Interviewer: The target is a Rap1a immunity protein domain-containing protein from Sphingobium, possibly just one domain of it.

Its sequence: MFETGATLLAKCRNKAPEYALACTAYVVGVVDGIRKDVFIGRARPVCWPDSMSAVEARRLTVAYLERWPDQRSAPASVLVSVALNERWPCQK

The starting nanobody: QVQLVESGGALVQPGGSLRLSCAASGFTVSDFSMRWYRQAPGKEREWVAGMLGLIGLTSYEDSVKGRFTISRDDARNTVYLQMNSLKPEDTAVYYCNVRVGEEYWGQGTQVTVSS

Folding the sequences together gives this model.
Amino acid sequence: MFETGATLLAKCRNKAPEYALACTAYVVGVVDGIRKDVFIGRARPVCWPDSMSAVEARRLTVAYLERWPDQRSAPASVLVSVALNERWPCQK
Amino acid sequence: QVQLVESGGALVQPGGSLRLSCAASGFTVSDFSMRWYRQAPGKEREWVAGMLGLIGLTSYEDSVKGRFTISRDDARNTVYLQMNSLKPEDTAVYYCNVRVGEEYWGQGTQVTVSS
């Protein structure tokens, strides 16, 4: 894994523009990777709206990382997925 | 609709053990972060243990670490809290918690640790 929750959060908290860009790009990359796997039939569907913005996905991810410091050692890609699934759960 | 139902609370002696259950419906427990909280009389509700959705990474509040274990049974859609070496300060109402869009709580189950 390239990022944990902790390393991603450190980038997202950094005020320098290159780190703000890195934070956003990582989150969007994870979203696109998961959607690609759903598209090709290798993952269960997610219920994240097509209209979800990069800003919104980053905001939800950062809020999750801030609230749950004990989980920051997990892969950041898992934490992005859990954060977005909490906001837009699929109906069972 | 999302529901959480706790059970297993009892009166136990210090040093005893107890297993709490949280039966979940309306969502799959392995997909979401599941958490246990407790509230002692006159105190604020405090986080006790959690299990990260998807990969099941567990975490614990310092005072229960080594004594309590969170686990889940995906076939029964149920989360457990195994409580060992119980102490009087563990006396509280224990609540199961999840966020599935909104935040949901069970009704709570009373654990009393007394001689």
């Amino acid at each position: 894994m390239f990022e944990t929750g902790a390393t991603l959060l450190a980038k997202c908290r950094n005020k320098a523009p290159e780190y703000a860009l890195a934070c956003t790009a990582y989150v969007v990359g994870v979203v696109d990777g998961i959607r690609k796997d759903v598209f090709i039939g290798r993952a269960r569907p997610v219920c994240w709206p097509d209209s979800m913005s990069a800003v919104e996905a980053r905001r939800l991810t950062v809020a999750y990382l801030e609230r749950w410091p004990d989980q920051r050692s997990a892969p950041a890609s898992v934490l992005v997925s859990v954060a977005l699934n909490e906001r837009w759960p699929c109906q069972k | 609709q999302v529901q959480l139902v706790e059970s297993g609370g009892a009166l136990v002696q210090p040093g005893g053990s107890l297993r709490l259950s949280c039966a979940a419906s309306g969502f799959t427990v392995s997909d979401f972060s599941m958490r246990w909280y407790r509230q002692a009389p006159g105190k604020e509700r405090e986080w006790v243990a959690g299990m990260l959705g998807l990969i099941g990474l567990t975490s614990y509040e310092d005072s229960v670490k080594g004594r309590f274990t969170i686990s889940r049974d995906d076939a029964r859609n149920t989360v457990y809290l195994q409580m060992n070496s119980l102490k009087p300060e563990d006396t509280a109402v224990y609540y199961c918690n999840v966020r599935v869009g909104e935040e949901y709580w069970g009704q709570g189950t009373q654990v009393t640790v007394s001689s």

Where is the site?

Designer: On a helical surface including Y64, W68, V78 and V82, bordered by loop residues R44 and P89. The binder's CDR2 covers the valines, with CDR1 and CDR3 alongside. Numbering is sequential along each chain, not an antibody scheme. All structures and outcomes here are computed, not measured.

Interviewer: The first round has F27->L and G53->D. What do those binder residues touch?

Designer: F27 has no stable contact, and G53 grazes the target's V78 and V82. The variant ranks far lower than the start, with no reliable pose. Burying a charge beside valines may be costly.

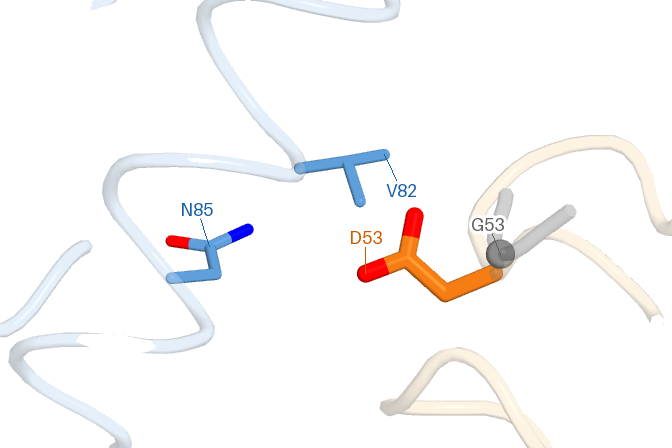
G53->D near the target's V82 and N85, with the old side chain gray, the new orange and target residues blue. Throughout, dashed lines are the polar contacts of just the one model drawn; the text follows the consensus of the predictions, so the two can differ.

Interviewer: What about G26->S, F27->Y and S33->R?

Designer: Only S33 holds a contact, a hydrogen bond to the target's Y64. This ranks much lower, and its placement is uncertain. Arginine may be too long for serine's spot.

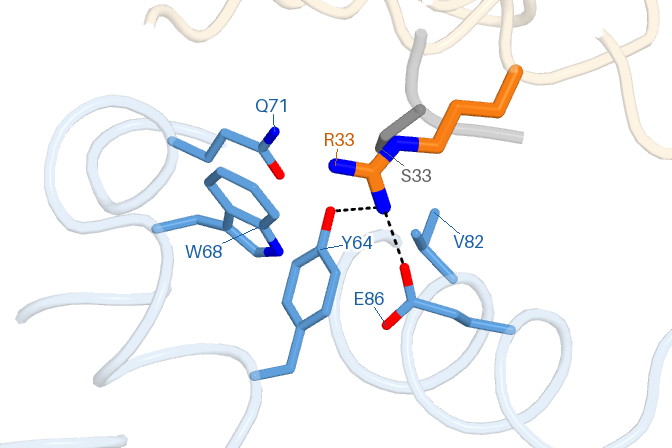
S33->R with the target's Y64, W68 and Q71.

Interviewer: And R35->W with L57->N?

Designer: R35 hydrogen-bonds to the target's Y64 and rests on W68, while L57 meets A74. The pair falls far below the start. Without a dependable pose, crowding by tryptophan is only a guess.

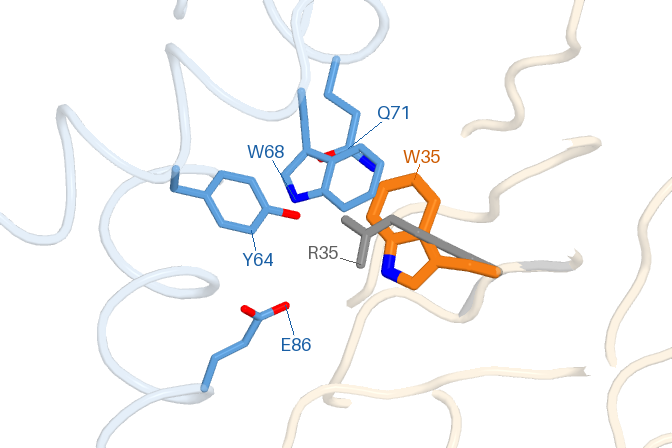
R35->W, overlaid on the earlier pose, near the target's Y64 and W68.

Interviewer: How do S33->R, S59->R and R99->N fare?

Designer: S33 bonds to the target's Y64, S59 touches D70, and R99 lies against E86 near the like-charged R67. Together they rank far lower, with no settled pose. S33->R recurs, making it a suspect, though never isolated.

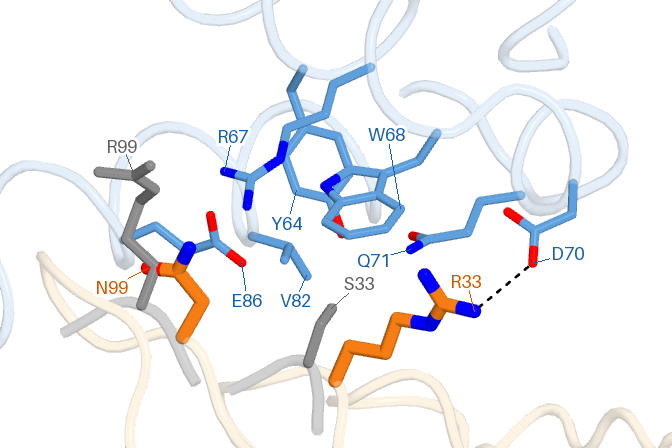
S33->R and R99->N with the target's Y64, R67 and E86.

Interviewer: Next come T28->Y, F32->H and R35->I.

Designer: T28 has no lasting contact, F32 sits against the target's E86 and P89, and R35 engages Y64 and W68. This ranks higher and becomes the running best. Y28 reaches the target's C90 and K92, H32 meets N85 and P89, and I35 keeps only W68. The binder's D31 gains packing and a backbone hydrogen bond with N85, and S33 bonds to Q71. Contacts with the target's D70 and a salt bridge to R67 disappear. A wider grip on the terminal loop probably compensates, but the mutations share the credit.

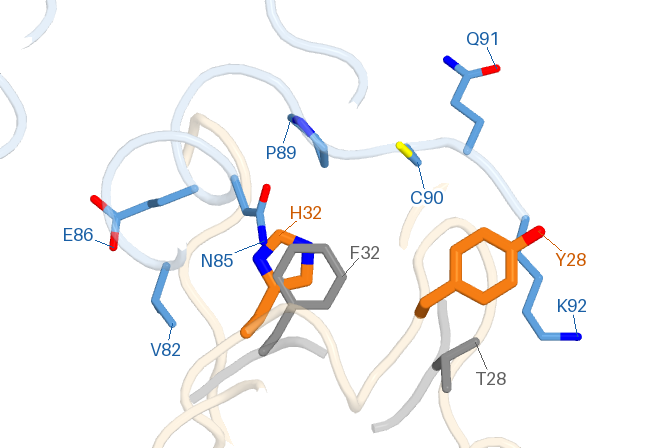
F32->H and T28->Y with the target's N85, P89, C90 and K92.

Interviewer: From there, Y28->T and H32->Y?

Designer: Y28 lies on the target's C90 and K92, H32 on N85 and P89. The ranking drops far below the running best, and no trustworthy pose emerges. Threonine probably lacks the ring's reach.

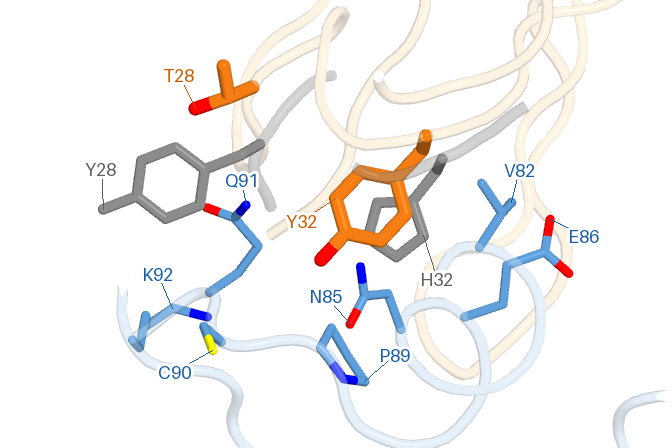
H32->Y and Y28->T near the target's N85, P89, C90 and K92.

Interviewer: What about H32->Y with I35->R and I55->V?

Designer: H32 touches the target's N85 and P89, I35 touches W68, and I55 touches V78. This ranks lower. Y32 adds E86, R35 recovers Y64, V55 keeps V78, and the binder's E103 again pairs with R67. But Y28 loses C90 and D31 loses N85, suggesting that those CDR1 contacts matter more.

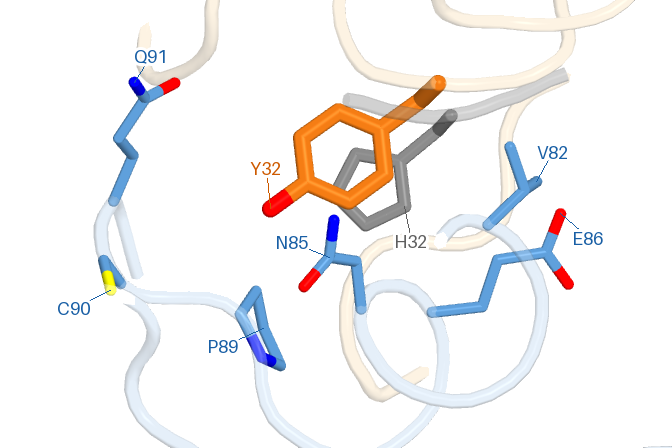
H32->Y with the target's N85, E86 and P89.

Interviewer: And H32->Y with L52->K?

Designer: Besides H32's contacts with N85 and P89, L52 nestles among the target's Q71, V78, L79 and V82. The result ranks much lower, with no credible pose. Lysine's charge likely suits that greasy patch poorly.

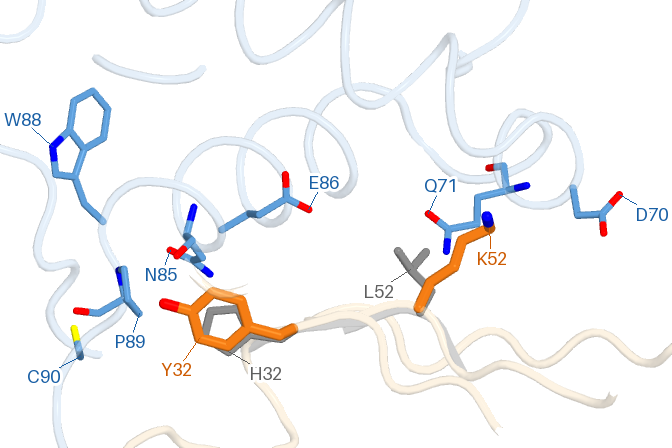
L52->K and H32->Y, overlaid on the earlier pose, near the target's Q71, N85 and P89.

Interviewer: Take G26->K and I55->M.

Designer: G26 brushes the target's C90, Q91 and K92, and I55 rests on V78. These rank lower. K26 makes a backbone hydrogen bond with K92, but M55 only skims V78. The binder's L57 and R99 gain packing, while S33 loses Y64, I35 loses W68 and L52 loses Q71. Those central losses may outweigh the gains.

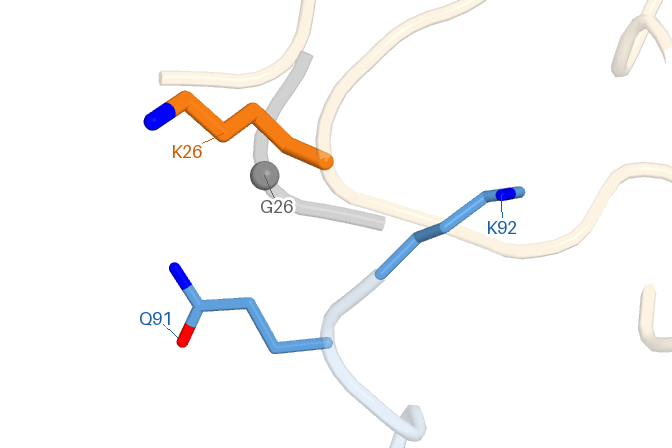
G26->K beside the target's Q91 and K92.

Interviewer: What happens with F27->W and Y28->N?

Designer: F27 just grazes the target's C90 and K92, which Y28 lies against. The variant ranks far lower and cannot be placed reliably. Removing Y28's ring is a plausible cause, as is tryptophan's bulk.

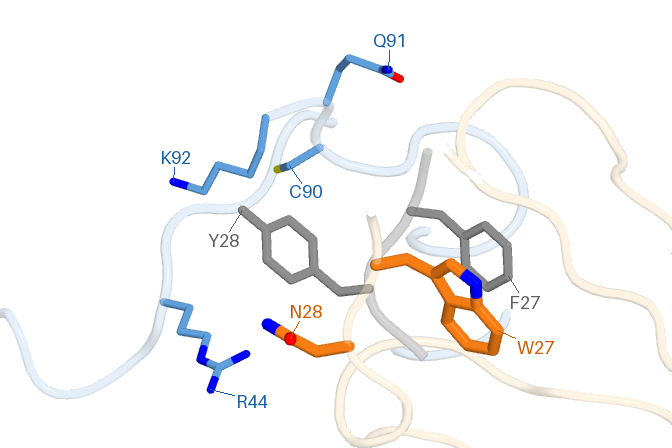
Y28->N and F27->W near the target's R44, C90 and K92.

Interviewer: Now D31->Y, L57->M and S59->Y.

Designer: D31 forms a salt bridge with the target's R44 and holds N85. L57 lightly touches S73 and A74, and S59 skims D70. The trio lands far lower. Y31 keeps N85, lies against R44 and C90, and bonds to P45's backbone. M57 meets A74 and P75, and Y59 bonds to Q71. Yet the salt bridge goes, as do the binder's S33, I35 and L54 contacts with Y64, W68 and V78 respectively. The added contacts apparently cannot replace these.

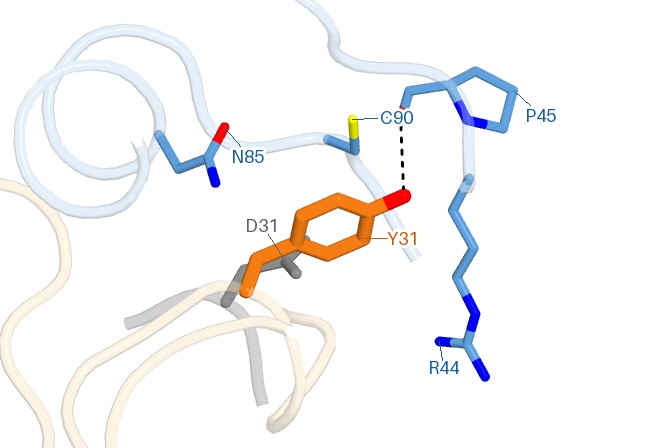
D31->Y with the target's R44, P45, N85 and C90.

Interviewer: How about I35->M and L57->H?

Designer: I35 rests on the target's W68, and L57 brushes S73 and A74. This pair ranks higher and is carried forward as the running best. M35 keeps W68, and H57 settles against A74. Flexible methionine may fit the tryptophan ring better, but the contacts change too little to explain the gain.

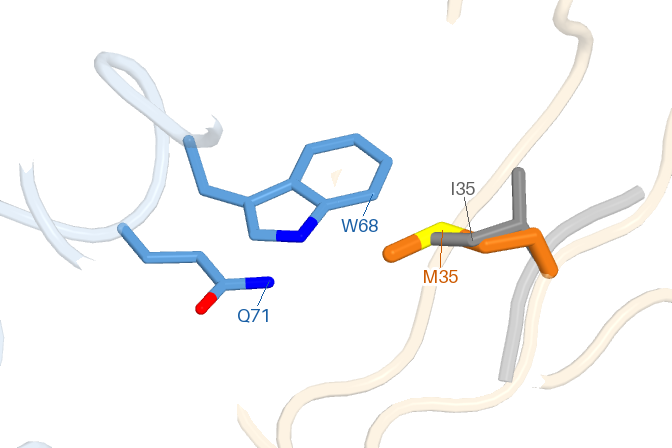
I35->M beside the target's W68 and Q71.

Interviewer: Then L52->T, I55->F and G101->L?

Designer: L52 contacts the target's Q71, V78, L79 and V82, I55 touches V78, and G101 bonds backbone to backbone with E86. The variant ranks far lower. F55 keeps V78, L101 keeps its bond and adds R87 and P89, and H57 bonds to S73. T52 retains only Q71, so uncovering the hydrophobic patch is the likeliest cost.

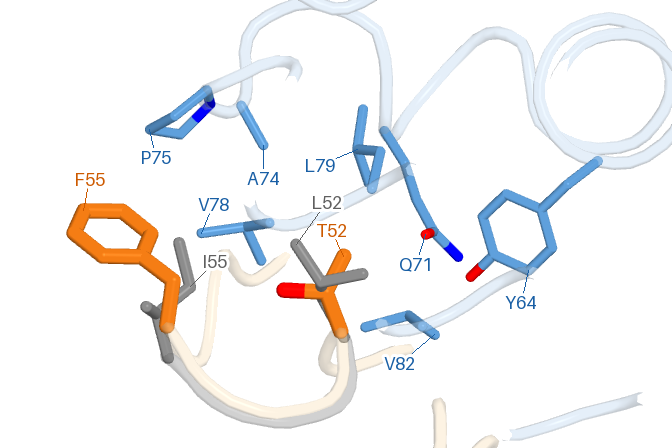
L52->T and I55->F with the target's Q71, V78, L79 and V82.

Interviewer: What of Y28->T with I55->V?

Designer: Y28 now spans the target's R44, C90 and K92, while I55 meets V78. Down goes the ranking, by a wide margin. V55 keeps V78, but T28 only brushes R44 and K92, and the binder's G26 and framework N77 lose their hold on K92. The ring seems to anchor this corner.

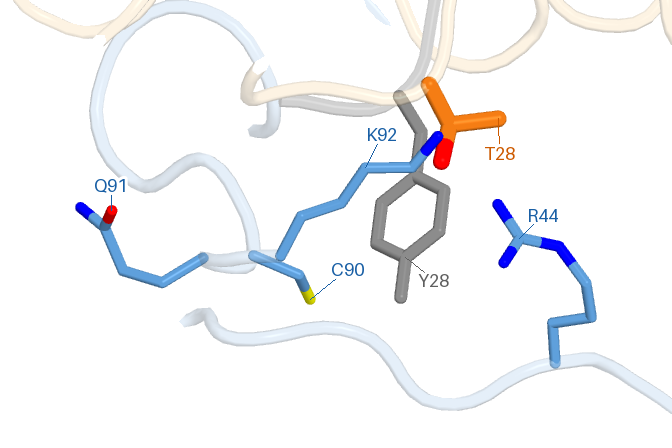
Y28->T with the target's R44, C90 and K92.

Interviewer: And Y28->L with G101->D?

Designer: Y28 covers the target's R44, C90 and K92, and G101 bonds to E86's backbone. These rank much lower, leaving the pose uncertain. Leucine may not replace a flat ring, and aspartate could repel E86.

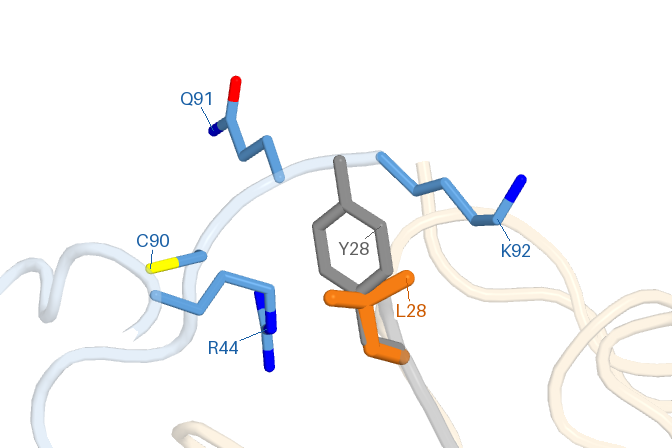
Y28->L, overlaid on the earlier pose, near the target's R44, C90 and K92.

Interviewer: What about D31->A and G101->A?

Designer: D31 engages the target's R44 and N85, and G101 holds E86's backbone. This ranks far lower, without a dependable pose. Alanine cannot form the salt bridge, though losing glycine's flexibility could also contribute.

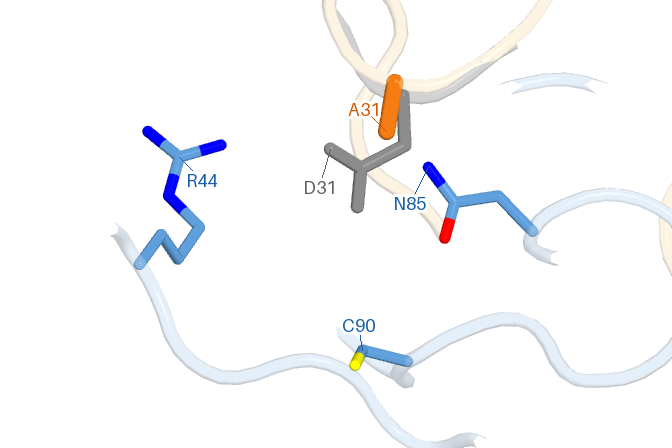
D31->A near the target's R44, N85 and C90.

Interviewer: Which design comes out best overall?

Designer: The one carrying T28->Y, F32->H, R35->M and L57->H. It ranks far higher than the start, with a confidently predicted interface.

Its sequence: QVQLVESGGALVQPGGSLRLSCAASGFYVSDHSMMWYRQAPGKEREWVAGMLGLIGHTSYEDSVKGRFTISRDDARNTVYLQMNSLKPEDTAVYYCNVRVGEEYWGQGTQVTVSS

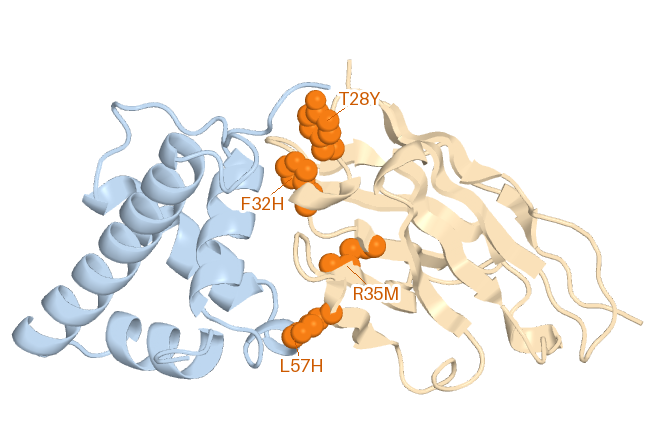
The final complex, target pale blue and binder pale orange, with side chains that differ from the start as orange spheres.

Interviewer: So what does this target want from a binder?

Designer: The predictions favor a CDR1 with tyrosine at 28 against the target's R44, C90 and K92, aspartate at 31 pairing with R44, and histidine at 32 beside N85 and P89. They favor a small hydrogen-bonding residue at 33 for Y64 and Q71, and methionine at 35 against W68. In CDR2, hydrophobic L52, L54 and I55 cover the patch around the target's V78, with H57 against A74. In CDR3, G101 holds E86's backbone.

Avoid shrinking 28, removing the charge at 31, arginine at 33, and polar or charged residues at 52 or 53. Variants with tyrosine at 32 or a replacement for G101 also all rank lower. Since mutations always come in groups, each single-position preference remains an inference.